Designing a minibinder against a bacterial restriction endonuclease S subunit

The target is subunit S of a bacterial restriction endonuclease, possibly just one domain of it. The site is mostly loops, with some strand and helix, and mixes hydrophobic patches with charged side chains.

Target sequence: MFGNPVSNNKGWNTLPIKDVAPESPSIEKQTGKVWILNLDMIESNTGKVVEKVFENDSNLLSVAPFDEGNVLYSKLRPYLNKVVIPDGKGYATTELVPLRPNQELLNLTFFSHLLRGDDFVTYANSISTGTKMPRMPLNDLRKFQCILPPIEKQNEFEEIAHQADKS

Starting binder, 88 residues: GLKELVMMGVIRYLQEQGYSLDQIVLLFDFFVAMTENEIQDAKDAEDQMSEEEWQKEIRELKELLEALKIGYYIVKAMAEEEERRENQ

This is the structural model for those sequences.
Amino acid sequence: MFGNPVSNNKGWNTLPIKDVAPESPSIEKQTGKVWILNLDMIESNTGKVVEKVFENDSNLLSVAPFDEGNVLYSKLRPYLNKVVIPDGKGYATTELVPLRPNQELLNLTFFSHLLRGDDFVTYANSISTGTKMPRMPLNDLRKFQCILPPIEKQNEFEEIAHQADKS
Amino acid sequence: GLKELVMMGVIRYLQEQGYSLDQIVLLFDFFVAMTENEIQDAKDAEDQMSEEEWQKEIRELKELLEALKIGYYIVKAMAEEEERRENQ
Repeated sequence: MFGNPVSNNKGWNTLPIKDVAPESPSIEKQTGKVWILNLDMIESNTGKVVEKVFENDSNLLSVAPFDEGNVLYSKLRPYLNKVVIPDGKGYATTELVPLRPNQELLNLTFFSHLLRGDDFVTYANSISTGTKMPRMPLNDLRKFQCILPPIEKQNEFEEIAHQADKS
Repeated sequence: GLKELVMMGVIRYLQEQGYSLDQIVLLFDFFVAMTENEIQDAKDAEDQMSEEEWQKEIRELKELLEALKIGYYIVKAMAEEEERRENQ
């Protein structure tokens, strides 16, 4: 449908992730019982959270606040392919990068599937650094030229993806 | 110093974009955490880059972290002063 998003063989317009889906956490302070999301609660390849943990608000340090407008991208071990669109607000490990697509240009579901696609996973894994804990380098993530097909095509893809997820 | 002046400019820009001081505090807190994590990632990758590249990356990240911490303290003080004035 969109070709290879890494090579951009279809010749789509692009913008770097830092411009079209910057790291933008939730800016709402959360109190009480809050959703805590770690990597072991995310299923590889599927975009699914398989466990939700709620803890009382305490001295949360070194966390990434998130909300439903984020795509949470795991930079740790790209081959595990852990990418999530959260269905609520919470706090994640800093290994989950809270990207925020400008949804006028970049559909949330489309972007999540781009990041989970074999081409992007292969690319991220090929440039990852660290011997025991390989990670997608954040500067390379930020500079990545994200394809921007017409938003209407992206929305059509979302409808197809949602129907598939119902099964 | 220069970092303080730059960070005041960033804070004013964010206010002009509609962010409250409390929201700007949260943003600085997040970017401090992310930059601290990036520094740790660079330390974990030391063997995979030249000594010169590694030292440059660490130095740049630490300079950024220092600026972000300065920004955090500035905006936190601004938010506390605003709260005091509203409670009078």

All structures and binding outcomes here were computed, and none was checked by experiment.

The starting binder made contact mainly through helix 2. At one end, its Y19, Q23, L26 and L27 gathered around target I27. In the middle, its F30 lay against target P25, A64 and P98. Farther along, its E38, D41 and D44 formed salt bridges within a basic region comprising target K75, R135 and R142. Each mutant was built on and compared with the template, meaning the best design so far.

1. L26→N + A45→V was predicted to weaken binding sharply. Binder L26 had packed against target I27 and K29, which the shorter, polar asparagine only grazed. Farther down helix 2, V45 gained contact with target T129, but the binder's Q48 lost it, and its M34 and N37 stopped packing on target T94. Either edit could have been responsible, and neither was kept.

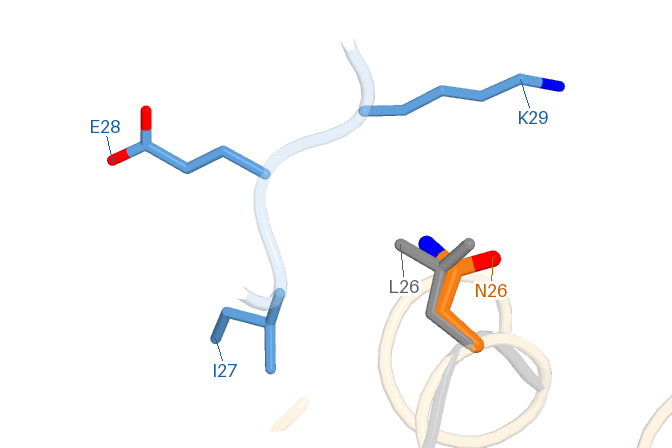
L26→N near target I27, E28 and K29, with the old side chain gray, the new one orange and target residues blue. Dashes in these pictures mark polar contacts in a single prediction; the discussion ignores those that don't recur across predictions.

2. D29→R was predicted to strengthen binding. The aspartate, on helix 2, had no stable partner. Arginine formed a salt bridge with target D57, hydrogen-bonded to Y91 and the L60 backbone, and lay along L60, L61 and V63. Its long aliphatic stem and positive tip seemed well matched to a hydrophobic patch with an acid beside it. The pose shifted, pairing binder D22 with target K29 and costing some packing on target P25 and T94. This mutant became the template.

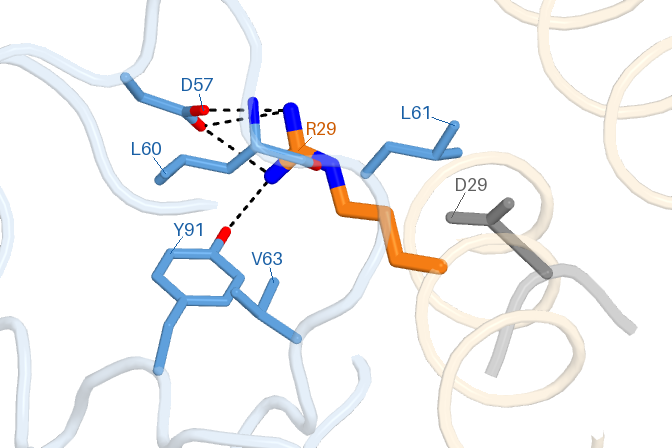
D29→R with target D57, L60, L61, V63 and Y91.

3. Y72→F left predicted binding about the same. Both rings packed from helix 3 against target L61, suggesting that the hydroxyl mattered little, although binder R29 lost its hydrogen bond to target Y91. The template kept its tyrosine.

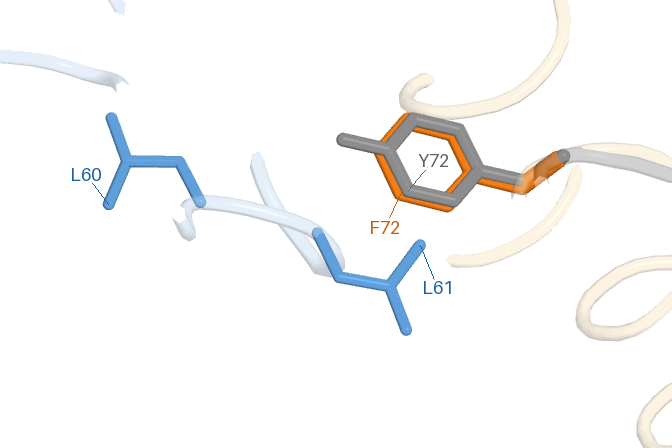
Y72→F beside target L60 and L61.

4. With D44→Y, predicted binding hardly changed. The aspartate, late in helix 2, had touched target T129 and G130 and formed a salt bridge with R135. Tyrosine packed against all of them, and binder N37 picked up a hydrogen bond to target R135. These gains may have offset the lost charge pair. The edit was not carried forward.

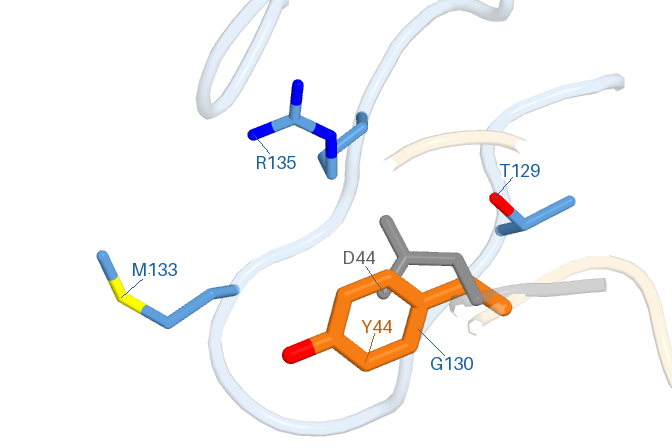
D44→Y with target T129, G130, M133 and R135.

5. D41→E was predicted to weaken binding. In the template, this helix 2 aspartate formed a salt bridge with target K75, rested on P137 and hydrogen-bonded to the L138 backbone. Glutamate kept the latter contacts and reached the target's N139 backbone, but lost K75. The extra methylene probably carried the charge out of position, and D41 stayed.

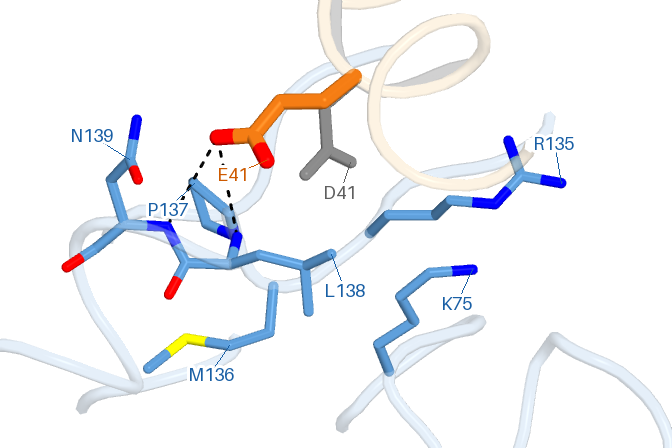
D41→E among target K75, R135, P137, L138 and N139.

6. For A33→L + D41→M, the prediction was much weaker binding, and the binder could not be placed reliably. Its A33 had sat mid-helix against target S62, V63 and T94, where leucine may have been too bulky. Methionine could not reproduce D41's salt bridge to target K75. Their separate effects were unknown, and both were dropped.

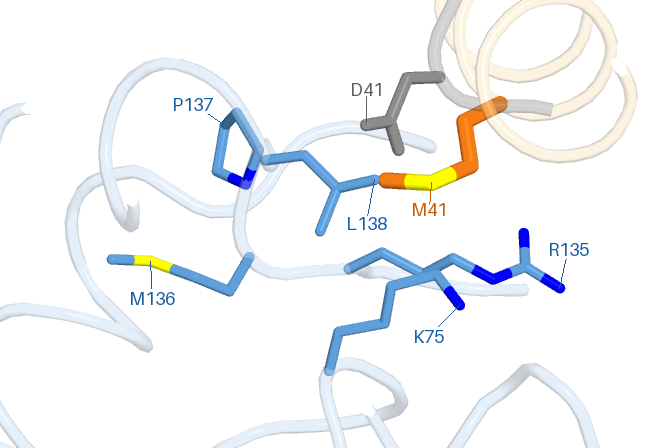
D41→M with target K75, R135, P137 and L138.

7. D41→M + D44→N was also predicted to weaken binding greatly, leaving no trustworthy pose. The edits removed the binder charges that had paired with target K75 and R135. Since position 44 had tolerated an uncharged tyrosine, position 41 was the likelier culprit, though methionine was never tested alone. The template was unchanged.

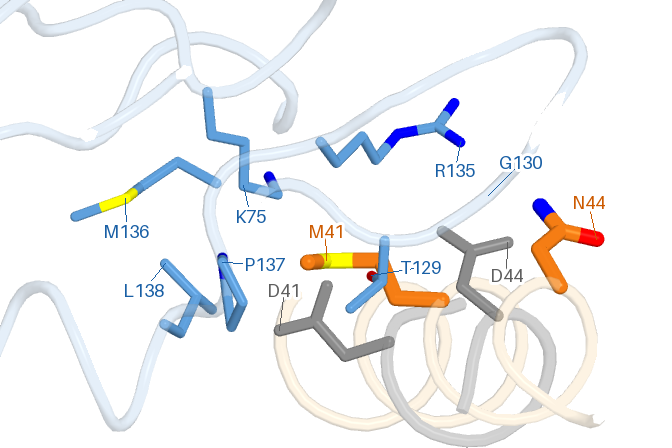
D41→M + D44→N with target K75, T129, G130, R135 and L138.

8. A large drop in predicted binding followed R29→W + A33→P. Tryptophan packed on target L60, V63 and Y91, but lacked arginine's salt bridge to D57 and its hydrogen bonds. Proline retained only target T94 from alanine's contacts and, having no backbone NH, may have distorted helix 2. Neither edit was retained.

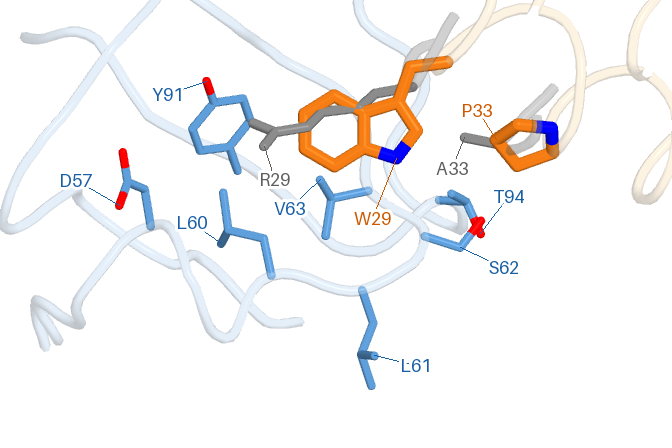
R29→W + A33→P with target D57, L60, S62, V63, Y91 and T94.

9. E36→I made no appreciable difference to predicted binding. The glutamate on helix 2 had hydrogen-bonded to target S62, whereas isoleucine just brushed S62 and T94. That bond was apparently dispensable, but nothing was gained, so E36 remained.

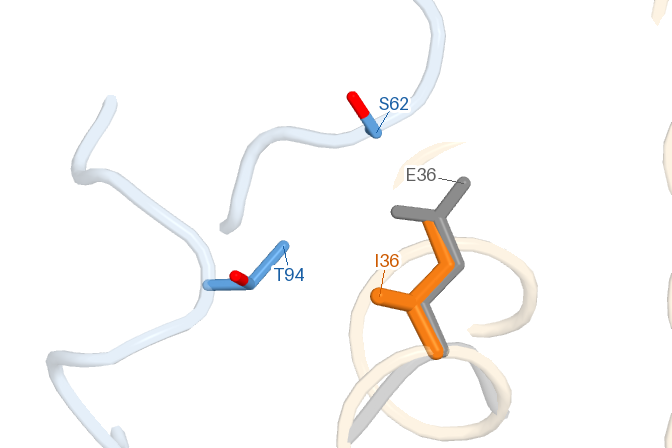
E36→I near target S62 and T94.

10. Q23→L was predicted to weaken binding substantially. Near the start of helix 2, leucine packed on target I27 just as glutamine had, so the direct contact did not explain the result. However, binder Y19 and L26 both lost touch with I27, hinting that this end of the interface had been disturbed. Q23 was kept.

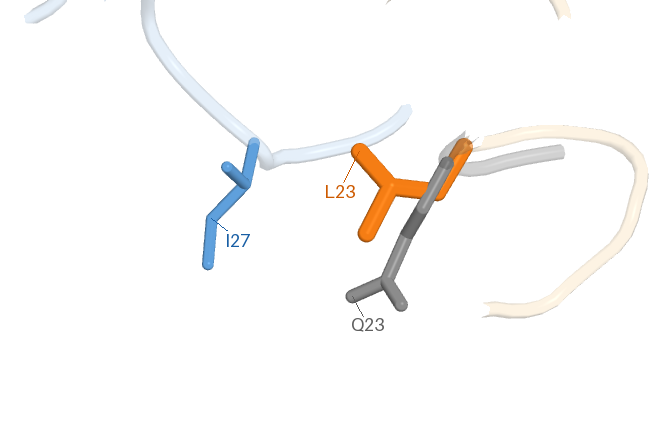
Q23→L next to target I27.

11. N37→F + D41→L gave far weaker predicted binding and no dependable pose. Binder N37, a helical turn before D41, had hydrogen-bonded to target K75 and the T94 backbone while packing on K75 and L138. Hydrophobic side chains at both positions would presumably have left the target lysine without its polar partners. The pair was discarded.

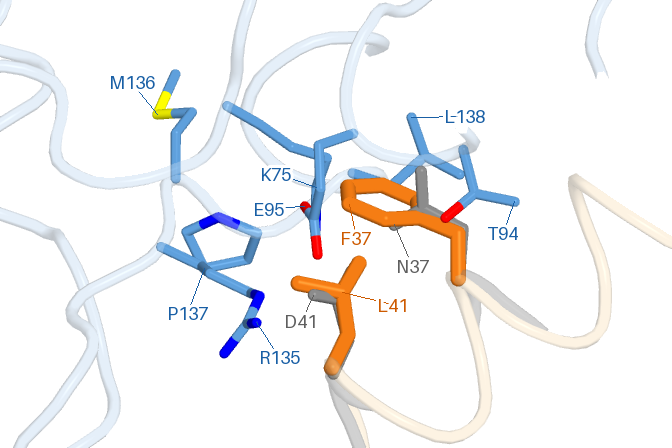
N37→F + D41→L, with the mutant laid onto the earlier design's pose, near target K75, T94, E95, P137 and L138.

12. Predicted binding weakened with R29→F. The ring covered target L60, L61, V63 and P65, but arginine's salt bridge and hydrogen bonds were gone, and binder L26 slipped off target P65 and Y91. Consistent with the tryptophan mutant, packing alone seemed a poor substitute here. R29 stayed.

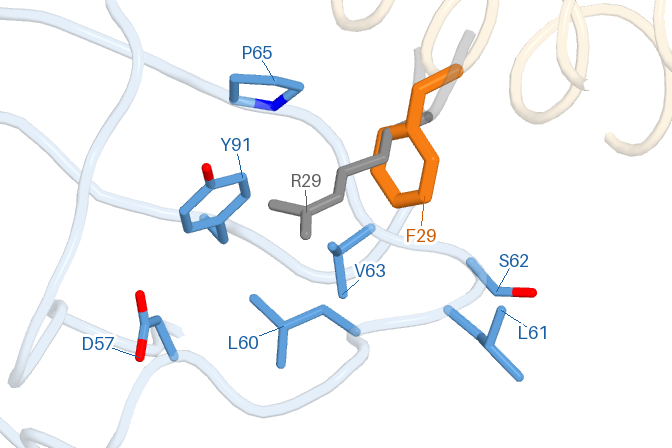
R29→F with target D57, L60, L61, V63, P65 and Y91.

13. F30→I was predicted to weaken binding. Phenylalanine had spanned target E23, P25 and P98 from helix 2, while the smaller, branched isoleucine touched P25 and P65. Binder Y19 and Q23 also lost target I27, so the broad ring may have helped seat that end of the binder. The template kept F30.

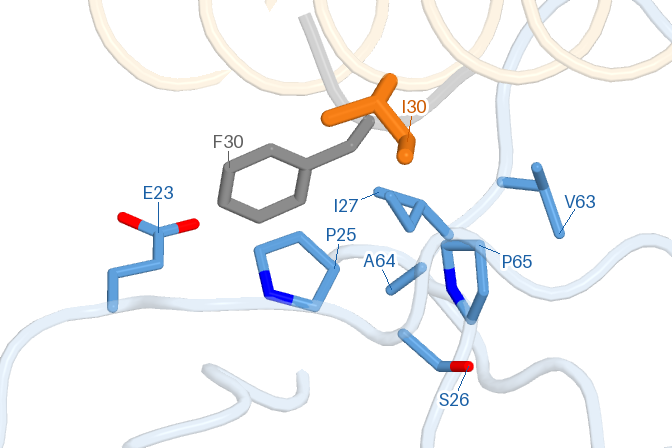
F30→I with target E23, P25, I27, A64 and P65.

14. Y72→K brought a steep loss in predicted binding. Lysine found no lasting contact where the ring had packed on target L61, and binder R29 lost its salt bridge to target D57. Given that phenylalanine had been tolerated, this position appeared to need a hydrophobic ring against the leucine. The edit was dropped.

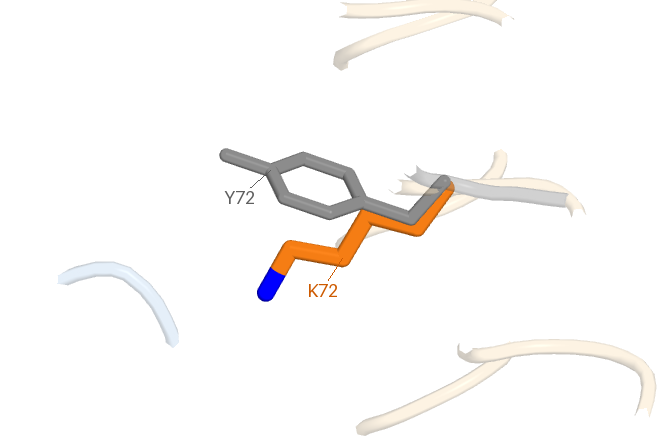
Y72→K, with the old binder laid onto the new pose and no target residue close enough to be drawn.

15. Q23→L + K76→G was predicted to weaken binding severely, with no reliable placement of the binder. The leucine, in place of the glutamine against target I27, had already been very costly alone. Binder K76 had only skimmed target S58. Glycine there could have loosened helix 3, but its share was unclear. Neither edit was kept.

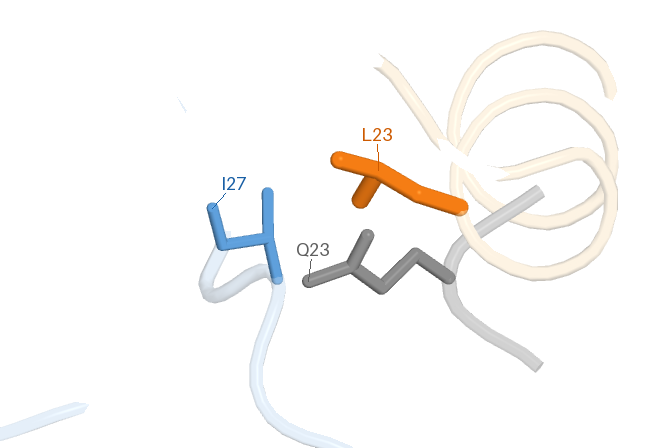
Q23→L beside target I27.

16. L26→Q + Y72→F was predicted to strengthen binding. Glutamine preserved leucine's packing on target I27, P65 and Y91 and added hydrogen bonds to Y91 and the E28 backbone. F72 stayed on target L61 and also reached N59, while binder R29 gained packing on target P65 and Y91. Because Y72→F alone had changed little, glutamine probably drove the gain, though the edits may have cooperated. Its extra length may have let it reach partners that asparagine had missed in the first mutant, which also differed elsewhere. Both edits entered the template.

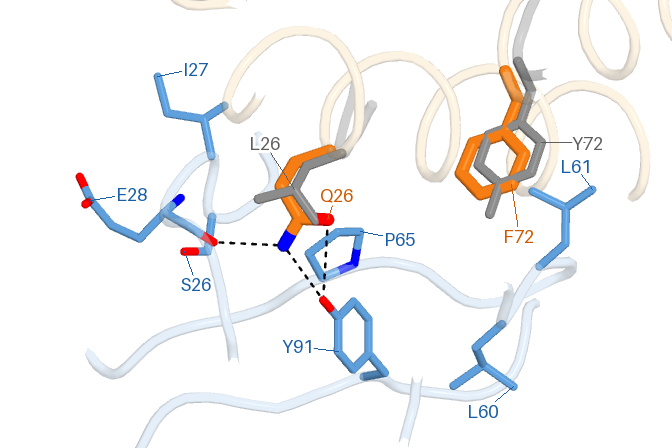
L26→Q + Y72→F with target I27, E28, L61, P65 and Y91.

The best design overall carried L26→Q + D29→R + Y72→F. It was predicted to bind far more strongly than the starting binder, with a confidently modelled interface.

Final sequence: GLKELVMMGVIRYLQEQGYSLDQIVQLFRFFVAMTENEIQDAKDAEDQMSEEEWQKEIRELKELLEALKIGFYIVKAMAEEEERRENQ

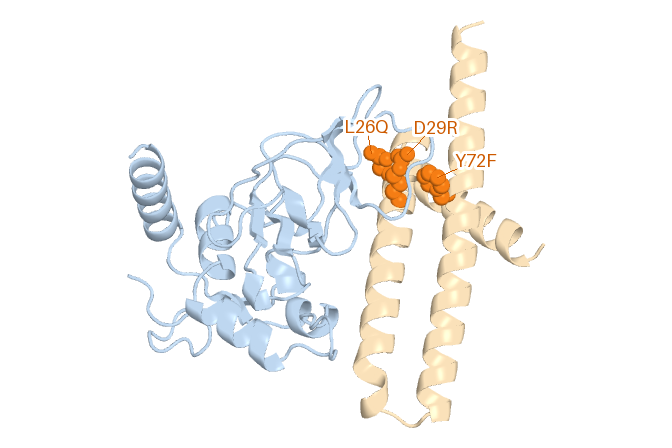
The whole final complex, with the target pale blue, the binder pale orange and side chains that differ from the start shown as orange spheres.

Against this target, the predictions favored side chains that both packed and made polar bonds along helix 2: arginine at binder position 29 for target D57, L60 and Y91, and probably glutamine at 26 for target E28 and Y91. They favored keeping Q23 against target I27, F30 over target P25 and P98, and an aromatic ring at 72 against target L61. Facing target K75, they preferred a short acid at 41. Keeping N37 and a small A33 also looked prudent, though those were only changed in paired edits. Binder positions 36 and 44 each tolerated the one substitution tested there alone.

The predictions argued against leucine at 23, aromatics at 29, isoleucine at 30, lysine at 72, and lengthening or neutralizing the acid at 41. No mutant that swapped a polar interface residue for a hydrophobic one along helix 2 improved predicted binding.